An aspartate on a helix of the target sat at the heart of the site, with a phenylalanine, a valine and an arginine of the starting antibody Fv gathered around it. The target was a DUF2849 domain-containing protein from Hyphomicrobiales.

Target sequence: MVVKVLTANRLIDGQAVWLGADGSWQETIDGALVARHVEAVEALEDAGKVAAKANLVVDVNVIDVEEREEGLYPIRLRERIRLSGPTIVTFGDLPLEKPELKRAS

Starting Fv: VH: QITLKESGPTLVKPTQTLTLTCTFSGFSIDAVLGIFSWIRQPPGKALEWLASISFVDRKYYNPSLKSRLTVTKDTSKNQVVLTMTNMDPVDTATYYCARDIGFRPRYWGQGTLVTVSS VL: DIQMTQSPSSLSTSVGDRVTITCRASQDISKELAWYQQKPGKAPKLLIYDADKLESGVASRFSGSGSGTDFTFTISSLQPEDVATYFCQQYYEMPSTFGQGTKLEIK

Here is the predicted structure of the unmutated complex.
């Protein structure tokens, strides 16, 4: 089933974050607030606009994810790469080259 | 610490309009993410969702009651207000306000019993 | 509207026993189901969300399971303070709807 979650980058450090079901911005997609109907999607969109306007986050997106047994699985590759966390460790180990700012973020 | 408290009349006559107020403490309802909901529980029956209002003033109503309900915010008093018209004895219930980031309430008020009787 | 059928309506059991309560939805609601505890004279308290996720600060003896239409709430070892009424809620679509509740008592 394809559902929606809210993601962004935290302004103060650039960390990829997802809006949690508890209302906090979390550094993993696990526990993200899932929206399945129009009203819930509206709530995600409003939360993103206000957080961006308050300078808490940038690059706010409501994204499509698949619900799987192992957890939430973003449909787009770029969003799956953002799940990996900090880029500095992965940049140094990537065999491919440029543009090499990729799955590490 | 977040608290919610319902206030309003405990006795209403049939056909009158009920106005209930939920007062929030511990945060500003205009500044913090939230869906603020009104939910009632008739004696011995299941809870029934009535209406919700978001922190950005989007309003949602139970379709079965929509013509009778109005939900608003008063940010200067940090309150959410429910108005329900044409009250009937079957509307006797405990009325709760509640809050969550989504549509499944995490924080609930204590509830207020409203009796509709002549 | 999605109807939630909860069973049993009441349950009397002993401290230390395993308690099982079920909810059935009239259509597929995925995992968008919550369980609440309500003690007399008190507001409902959220225990489980998204069918199987434990709310922060809730004791680990409480758990939930299920997906689709059939959901189970479990207390692994009943404690005296668990005497309450328990409700399920679906939030898969609007209007959100609740089960009628299960009153849990100690023998």
């Amino acid at each position: 089933m394809v559902v929606k979650v809210l993601t962004a980058n935290r302004l103060i450090d650039g960390q990829a974050v997802w809006l949690g079901a508890d209302g906090s911005w979390q550094e993993t997609i696990d526990g993200a607030l899932v929206a399945r109907h129009v009203e819930a999607v509206e709530a995600l969109e409003d939360a993103g606009k206000v957080a961006a306007k308050a300078n808490l986050v940038v690059d706010v997106n409501v994204i499509d994810v698949e619900e799987r047994e192992e957890g939430l699985y973003p449909i787009r590759l770029r969003e799956r790469i953002r799940l990996s966390g900090p880029t500095i460790v992965t940049f140094g180990d990537l065999p491919l080259e440029k543009p090499e700012l990729k799955r590490a973020s | 610490q977040i608290t919610l408290k319902e206030s309003g009349p405990t006795l209403v006559k049939p056909t009158q309009t009920l106005t209930l107020t939920c007062t929030f403490s511990g945060f500003s309802i205009d500044a913090v993410l939230g869906i603020f909901s009104w939910i009632r529980q008739p004696p011995g029956k299941a809870l029934e969702w009535l209406a919700s209002i978001s922190f950005v003033d989007r309003k949602y109503y139970n379709p079965s009651l929509k013509s009778r309900l109005t939900v608003t915010k008063d940010t200067s008093k940090n309150q959410v207000v429910l108005t329900m018209t044409n009250m009937d004895p079957v509307d006797t219930a405990t009325y709760y306000c509640a809050r969550d980031i989504g549509f499944r309430p995490r924080y609930w008020g204590q509830g207020t019993l409203v009796t509709v009787s002549s | 509207d999605i109807q939630m059928t909860q069973s049993p309506s009441s349950l009397s059991t002993s401290v230390g026993d395993r308690v099982t309560i079920t909810c059935r939805a009239s259509q597929d609601i995925s995992k968008e189901l919550a369980w609440y505890q309500q003690k007399p004279g008190k507001a409902p308290k959220l225990l489980i969300y998204d069918a199987d996720k434990l709310e922060s600060g809730v004791a680990s003896r409480f758990s939930g399971s299920g997906s689709g239409t059939d959901f189970t709430f479990t207390i692994s070892s009943l404690q005296p303070e668990d005497v309450a009424t328990y409700f399920c809620q679906q939030y898969y679509e609007m209007p959100s709807t609740f089960g009628q509740g299960t009153k849990l008592e100690i023998k």

Every complex described here was a computed model, and every binding outcome was predicted from those models rather than measured. Antibody residues carry the prefix H: (heavy chain) or L: (light chain), while residues without a prefix belong to the target. Numbering is sequential along each chain. Each variant was made from, and compared with, the best design so far, called the baseline.

## Variant 1: H:Ser54

H:Ser54→Arg, in CDR-H2, was predicted to impair binding. The serine had only grazed Asp46, the helical aspartate. An arginine might have paired with that acid, but the variant could not be placed reliably on the target. Possibly the long side chain lacked room near H:Arg58, which already formed a salt bridge there.

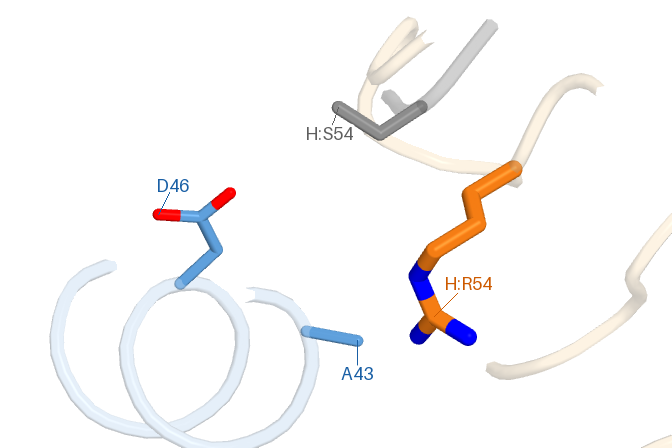
H:Ser54→Arg, with the old side chain in gray, the new one in orange, and target residues Ala43 and Asp46 in blue. Only one of the repeated predictions is pictured each time, with dashes for its possible hydrogen bonds; the description keeps to bonds found in a majority of the models.

## Variant 2: H:Val56 and H:Tyr60

Together, H:Val56→Arg and H:Tyr60→Asn were predicted to be harmful. In the baseline's CDR-H2, the valine rested against Asp46, while the tyrosine lay on Glu39 and hydrogen-bonded to Glu42. Asparagine probably lacked the tyrosine's reach, but the new model was too uncertain to show this, and either mutation could have been responsible.

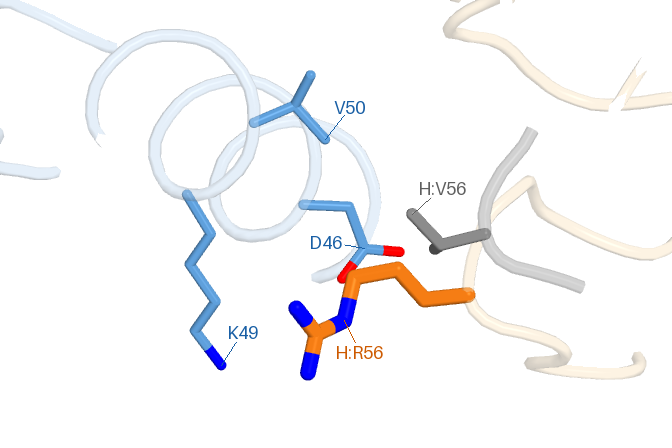
H:Val56→Arg beside target residues Asp46, Lys49 and Val50.

## Variant 3: H:Ile101 and L:Ser30

The pair H:Ile101→Gln and L:Ser30→Lys was predicted to impair binding. The CDR-H3 isoleucine had nestled against Leu19, Gly23 and Leu33, and the CDR-L1 serine had lightly brushed Arg36 and Glu67. No dependable pose emerged. A polar amide may have suited the leucines poorly, or the lysine may have been repelled by Arg36.

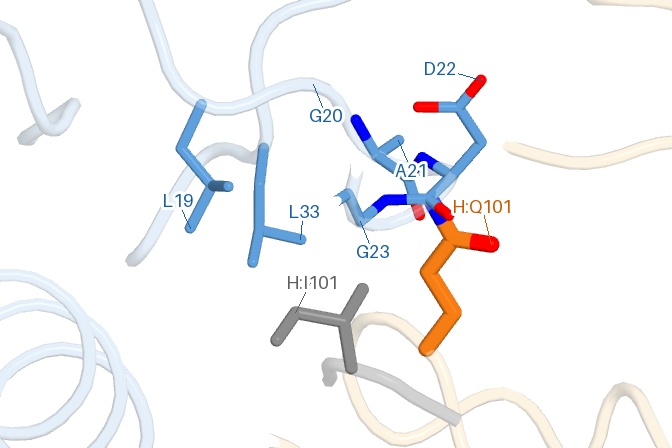
H:Ile101→Gln laid onto the baseline's pose, with target residues Leu19 through Gly23 and Leu33.

## Variant 4: H:Phe55 and H:Phe103

Combining H:Phe55→Trp with H:Phe103→Ile was predicted to be harmful. H:Phe55, in CDR-H2, had covered Asp46 and Val50, and H:Phe103, in CDR-H3, had leaned on Glu39. Both replacements were hydrophobic, suggesting that size or shape mattered at one or both positions, although the variant's own contacts could not be established.

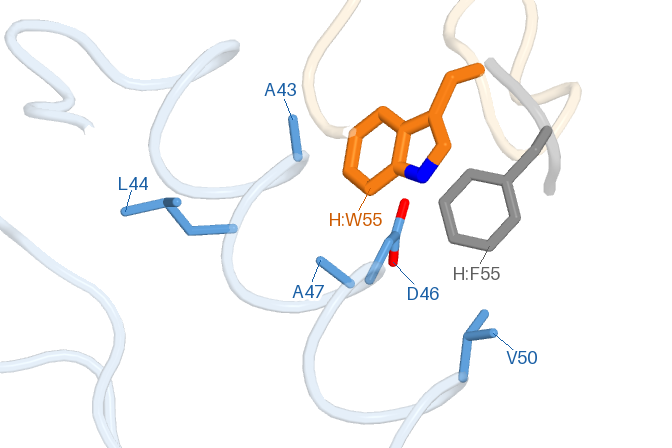
H:Phe55→Trp with target residues Ala43, Leu44, Asp46, Ala47 and Val50.

## Variant 5: H:Ile35

In CDR-H1, H:Ile35→Phe was predicted to impair binding. The isoleucine had made only marginal contact with Ala43. A larger ring might have closed that gap, but the model gave no trustworthy arrangement, perhaps because the ring crowded the neighbouring loops.

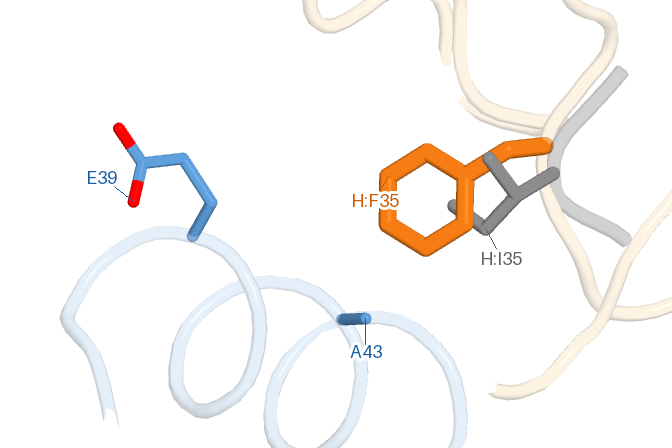
H:Ile35→Phe with target residues Glu39 and Ala43.

## Variant 6: L:Glu93

The CDR-L3 mutation L:Glu93→Tyr was predicted to be harmful. The glutamate had scarcely reached His37, and the variant's placement was uncertain, so the contacts did not explain the result.

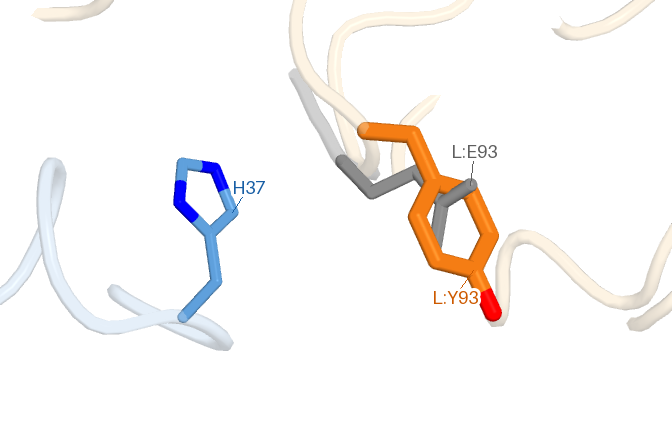
L:Glu93→Tyr beside target residue His37.

## Variant 7: H:Arg58

H:Arg58→Gly was predicted to impair binding. This CDR-H2 arginine had lain along Glu42 and Asp46 and formed a salt bridge with the latter, although it also sat near the positive charge of Lys49. The glycine variant found no convincing pose. Losing the packing and the salt bridge presumably outweighed any relief from repulsion, and glycine may also have loosened the loop. The starting design remained the baseline.

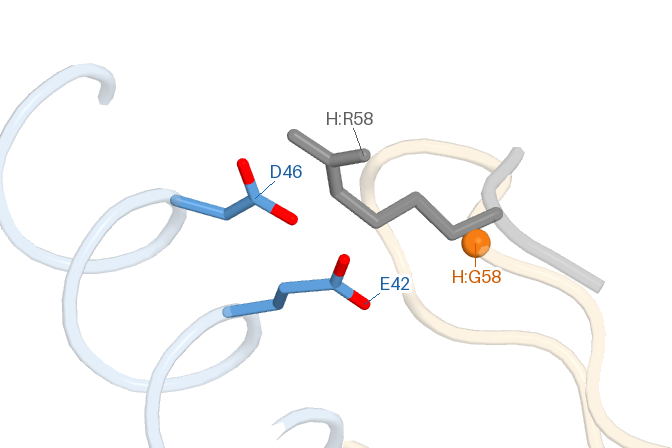
H:Arg58→Gly laid onto the baseline's pose, with target residues Glu42 and Asp46.

## Variant 8: H:Asp100

H:Asp100→Leu, in CDR-H3, was predicted to improve binding greatly, and this variant became the baseline. The aspartate had just brushed Ala21, and the leucine made no consistent contact with the target, so the benefit appeared to be indirect.

The Fv shifted on the target. In CDR-H1, H:Val32 settled against Ala47, and H:Leu33 gained contact with Ala43 and the target's own Leu33. H:Arg58 was no longer close to Lys49, while H:Ile101 gave up Gly23 and Leu33. One plausible reading was that replacing a charge at the base of CDR-H3 let the loops sit better over the target's nonpolar surface.

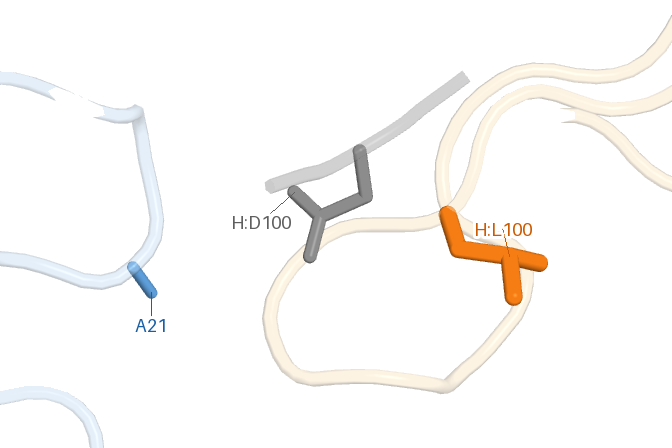
H:Asp100→Leu with target residue Ala21.

## Variant 9: H:Phe36

H:Phe36→Val was predicted to be harmless, leaving binding about the same. Neither side chain at this CDR-H1 position kept in touch with the target, which fitted the neutral result. The mutation was not carried forward.

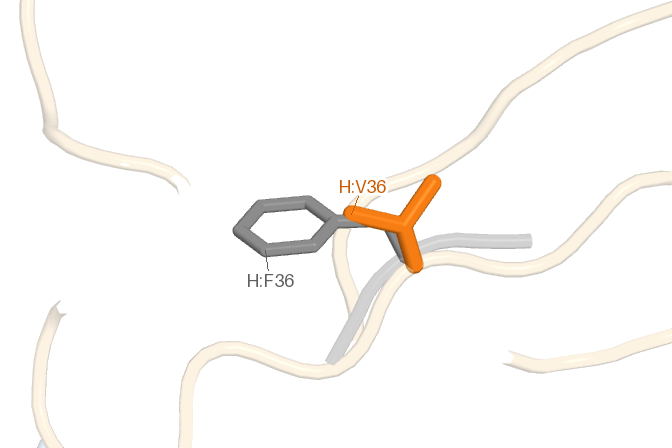
H:Phe36→Val, with no target residue near enough to be drawn.

## Variant 10: H:Phe55 and L:Glu32

H:Phe55→Trp, this time with L:Glu32→Asp, was predicted to be very harmful. In the baseline, the phenylalanine spanned Asp46, Ala47 and Val50, and the CDR-L1 glutamate lay against Arg36 in a salt bridge. The variant could not be positioned with confidence. Aspartate kept the charge but may have been too short, and tryptophan may have been too bulky for the helix face. Both variants containing this tryptophan fared poorly, but neither tested it alone.

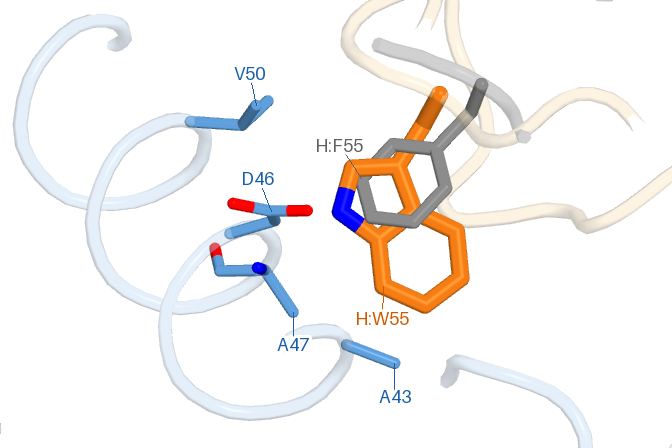
H:Phe55→Trp with target residues Ala43, Asp46, Ala47 and Val50.

## Variant 11: H:Val56

H:Val56→Asp was predicted to impair binding severely. Whereas the valine had rested on Asp46, the aspartate held no lasting contact, and the Fv adopted a different pose. Repulsion between the new carboxylate and Asp46 was a likely cause, compounded by the loss of the valine's packing.

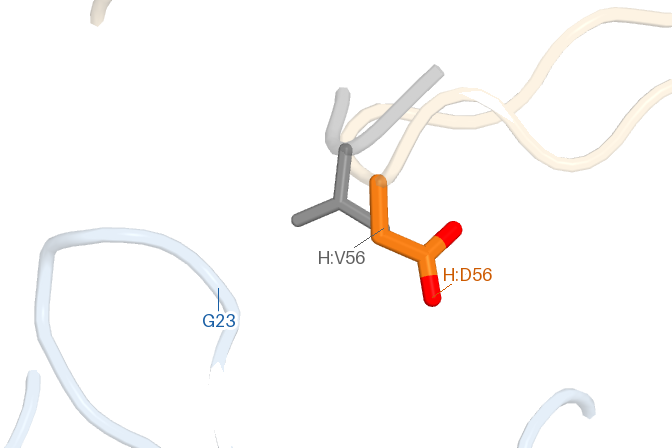
H:Val56→Asp, with the baseline binder laid onto the new pose and target residue Gly23 drawn.

## Variant 12: H:Arg58 and H:Tyr60

The double mutation H:Arg58→Lys and H:Tyr60→Leu was predicted to be strongly harmful. The lysine formed a salt bridge with Glu42 but abandoned the arginine's packing and salt bridge at Asp46. The leucine only skimmed Glu39 and, lacking a hydroxyl, could not keep the tyrosine's hydrogen bond to Glu42. H:Val32 also came away from Ala47. Preserving charge and hydrophobicity was apparently not enough, though the cost could not be divided between the mutations.

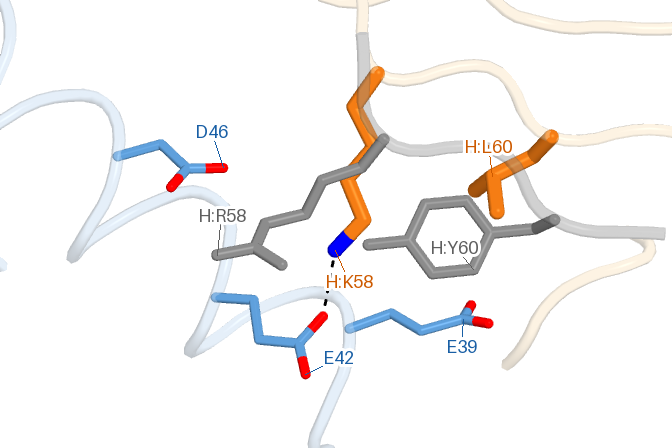
H:Arg58→Lys and H:Tyr60→Leu with target residues Glu39, Glu42 and Asp46.

## Variant 13: H:Phe55

H:Phe55→Leu was predicted to impair binding. Of the ring's partners, Asp46, Ala47 and Val50, the leucine retained only Val50. The pose shifted, giving H:Ser54 a hydrogen bond to Asp46 and bringing H:Ile101 against Asp22. However, the CDR-H1 contacts gained in variant 8 disappeared, and H:Arg58 was near Lys49 again. The flat ring therefore seemed to help seat the surrounding loops as well as cover the helix.

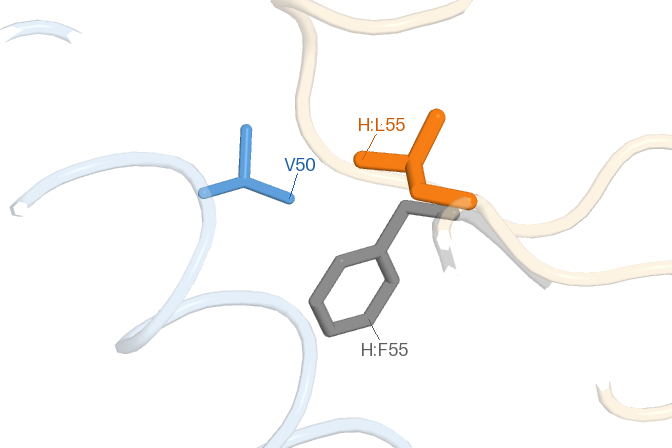
H:Phe55→Leu, with the baseline binder laid onto the new pose and target residue Val50 drawn.

## Variant 14: H:Gly102

In CDR-H3, H:Gly102→Ile was predicted to be harmful. The glycine had made only glancing contact with Ala21 and Leu33. The isoleucine pressed against Leu33, but H:Phe103 traded that residue for Glu39, and H:Ile101 lost Ala21. H:Val32 picked up Gly23. The added bulk seemed to win its contact at the expense of its neighbours, and the loop may also have needed glycine's backbone freedom.

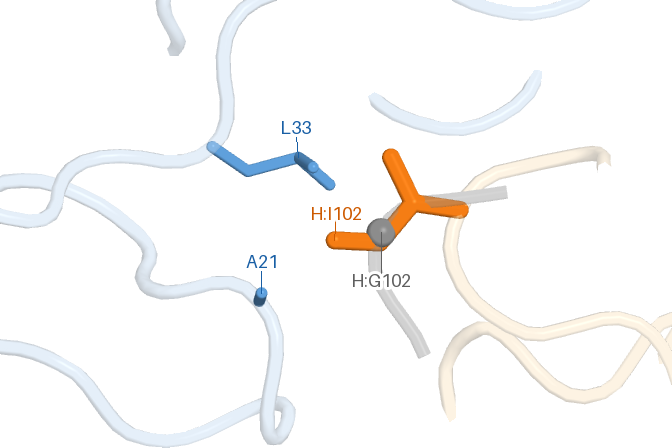
H:Gly102→Ile with target residues Ala21 and Leu33.

## Variant 15: H:Gly34 and H:Arg106

H:Gly34→Val in CDR-H1 and H:Arg106→Ala in CDR-H3 were jointly predicted to be helpful, and both were kept. Neither position engaged the target consistently before or after the change, since the arginine's early contact with Asp22 had already gone from the baseline. Elsewhere, H:Phe55 lost Val50. These contacts did not account for the gain. An effect on loop shape was possible, but neither mutation could be credited alone.

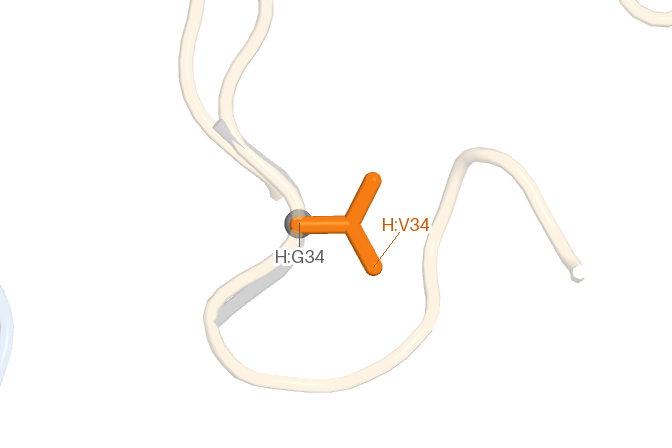
H:Gly34→Val, with no target residue close enough to be shown.

## The resulting design

Variant 15 was the best design overall. It carried H:Gly34→Val, H:Asp100→Leu and H:Arg106→Ala, had a confidently modelled interface, and was predicted to bind far better than the starting Fv.

Final Fv: VH: QITLKESGPTLVKPTQTLTLTCTFSGFSIDAVLVIFSWIRQPPGKALEWLASISFVDRKYYNPSLKSRLTVTKDTSKNQVVLTMTNMDPVDTATYYCARLIGFRPAYWGQGTLVTVSS VL: DIQMTQSPSSLSTSVGDRVTITCRASQDISKELAWYQQKPGKAPKLLIYDADKLESGVASRFSGSGSGTDFTFTISSLQPEDVATYFCQQYYEMPSTFGQGTKLEIK

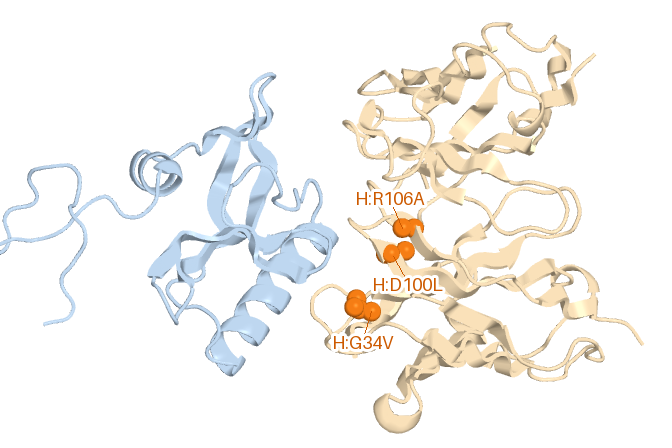
The whole final complex, with the target in pale blue, the binder in pale orange, and side chains that differ from the start as orange spheres.

## What the predictions favored

The target's nonpolar surface was best met by closely fitting hydrophobic side chains. In the final model, H:Val32 covered Ala47 and Val50, and H:Leu33 met Leu19, Leu33 and Ala43. H:Phe55 lay across Ala43, Asp46 and Ala47, H:Ile101 rested on Ala21, and H:Phe103 contacted Leu33, Ala40 and Ala43.

Along the acidic side of the helix, the predictions favored a small nonpolar H:Val56 against Asp46, a long basic H:Arg58 bridging Glu42 and Asp46, and H:Tyr60 with its ring on Glu39 and a hydrogen bond to Glu42. L:Met94 also lay on Glu39. The target's Arg36 was paired with the acids L:Glu32 and L:Asp50, although L:Lys53 left a like charge nearby, and L:Glu32 also hydrogen-bonded to His37.

The predictions argued against an acid at H:56, glycine at H:58, leucine at H:55, and the bulkier residues tried at H:35, H:54, H:102 and L:93. They favored keeping the contacting side chains and placing nonpolar residues at loop positions outside the contact surface: leucine at H:100, and valine at H:34 together with alanine at H:106.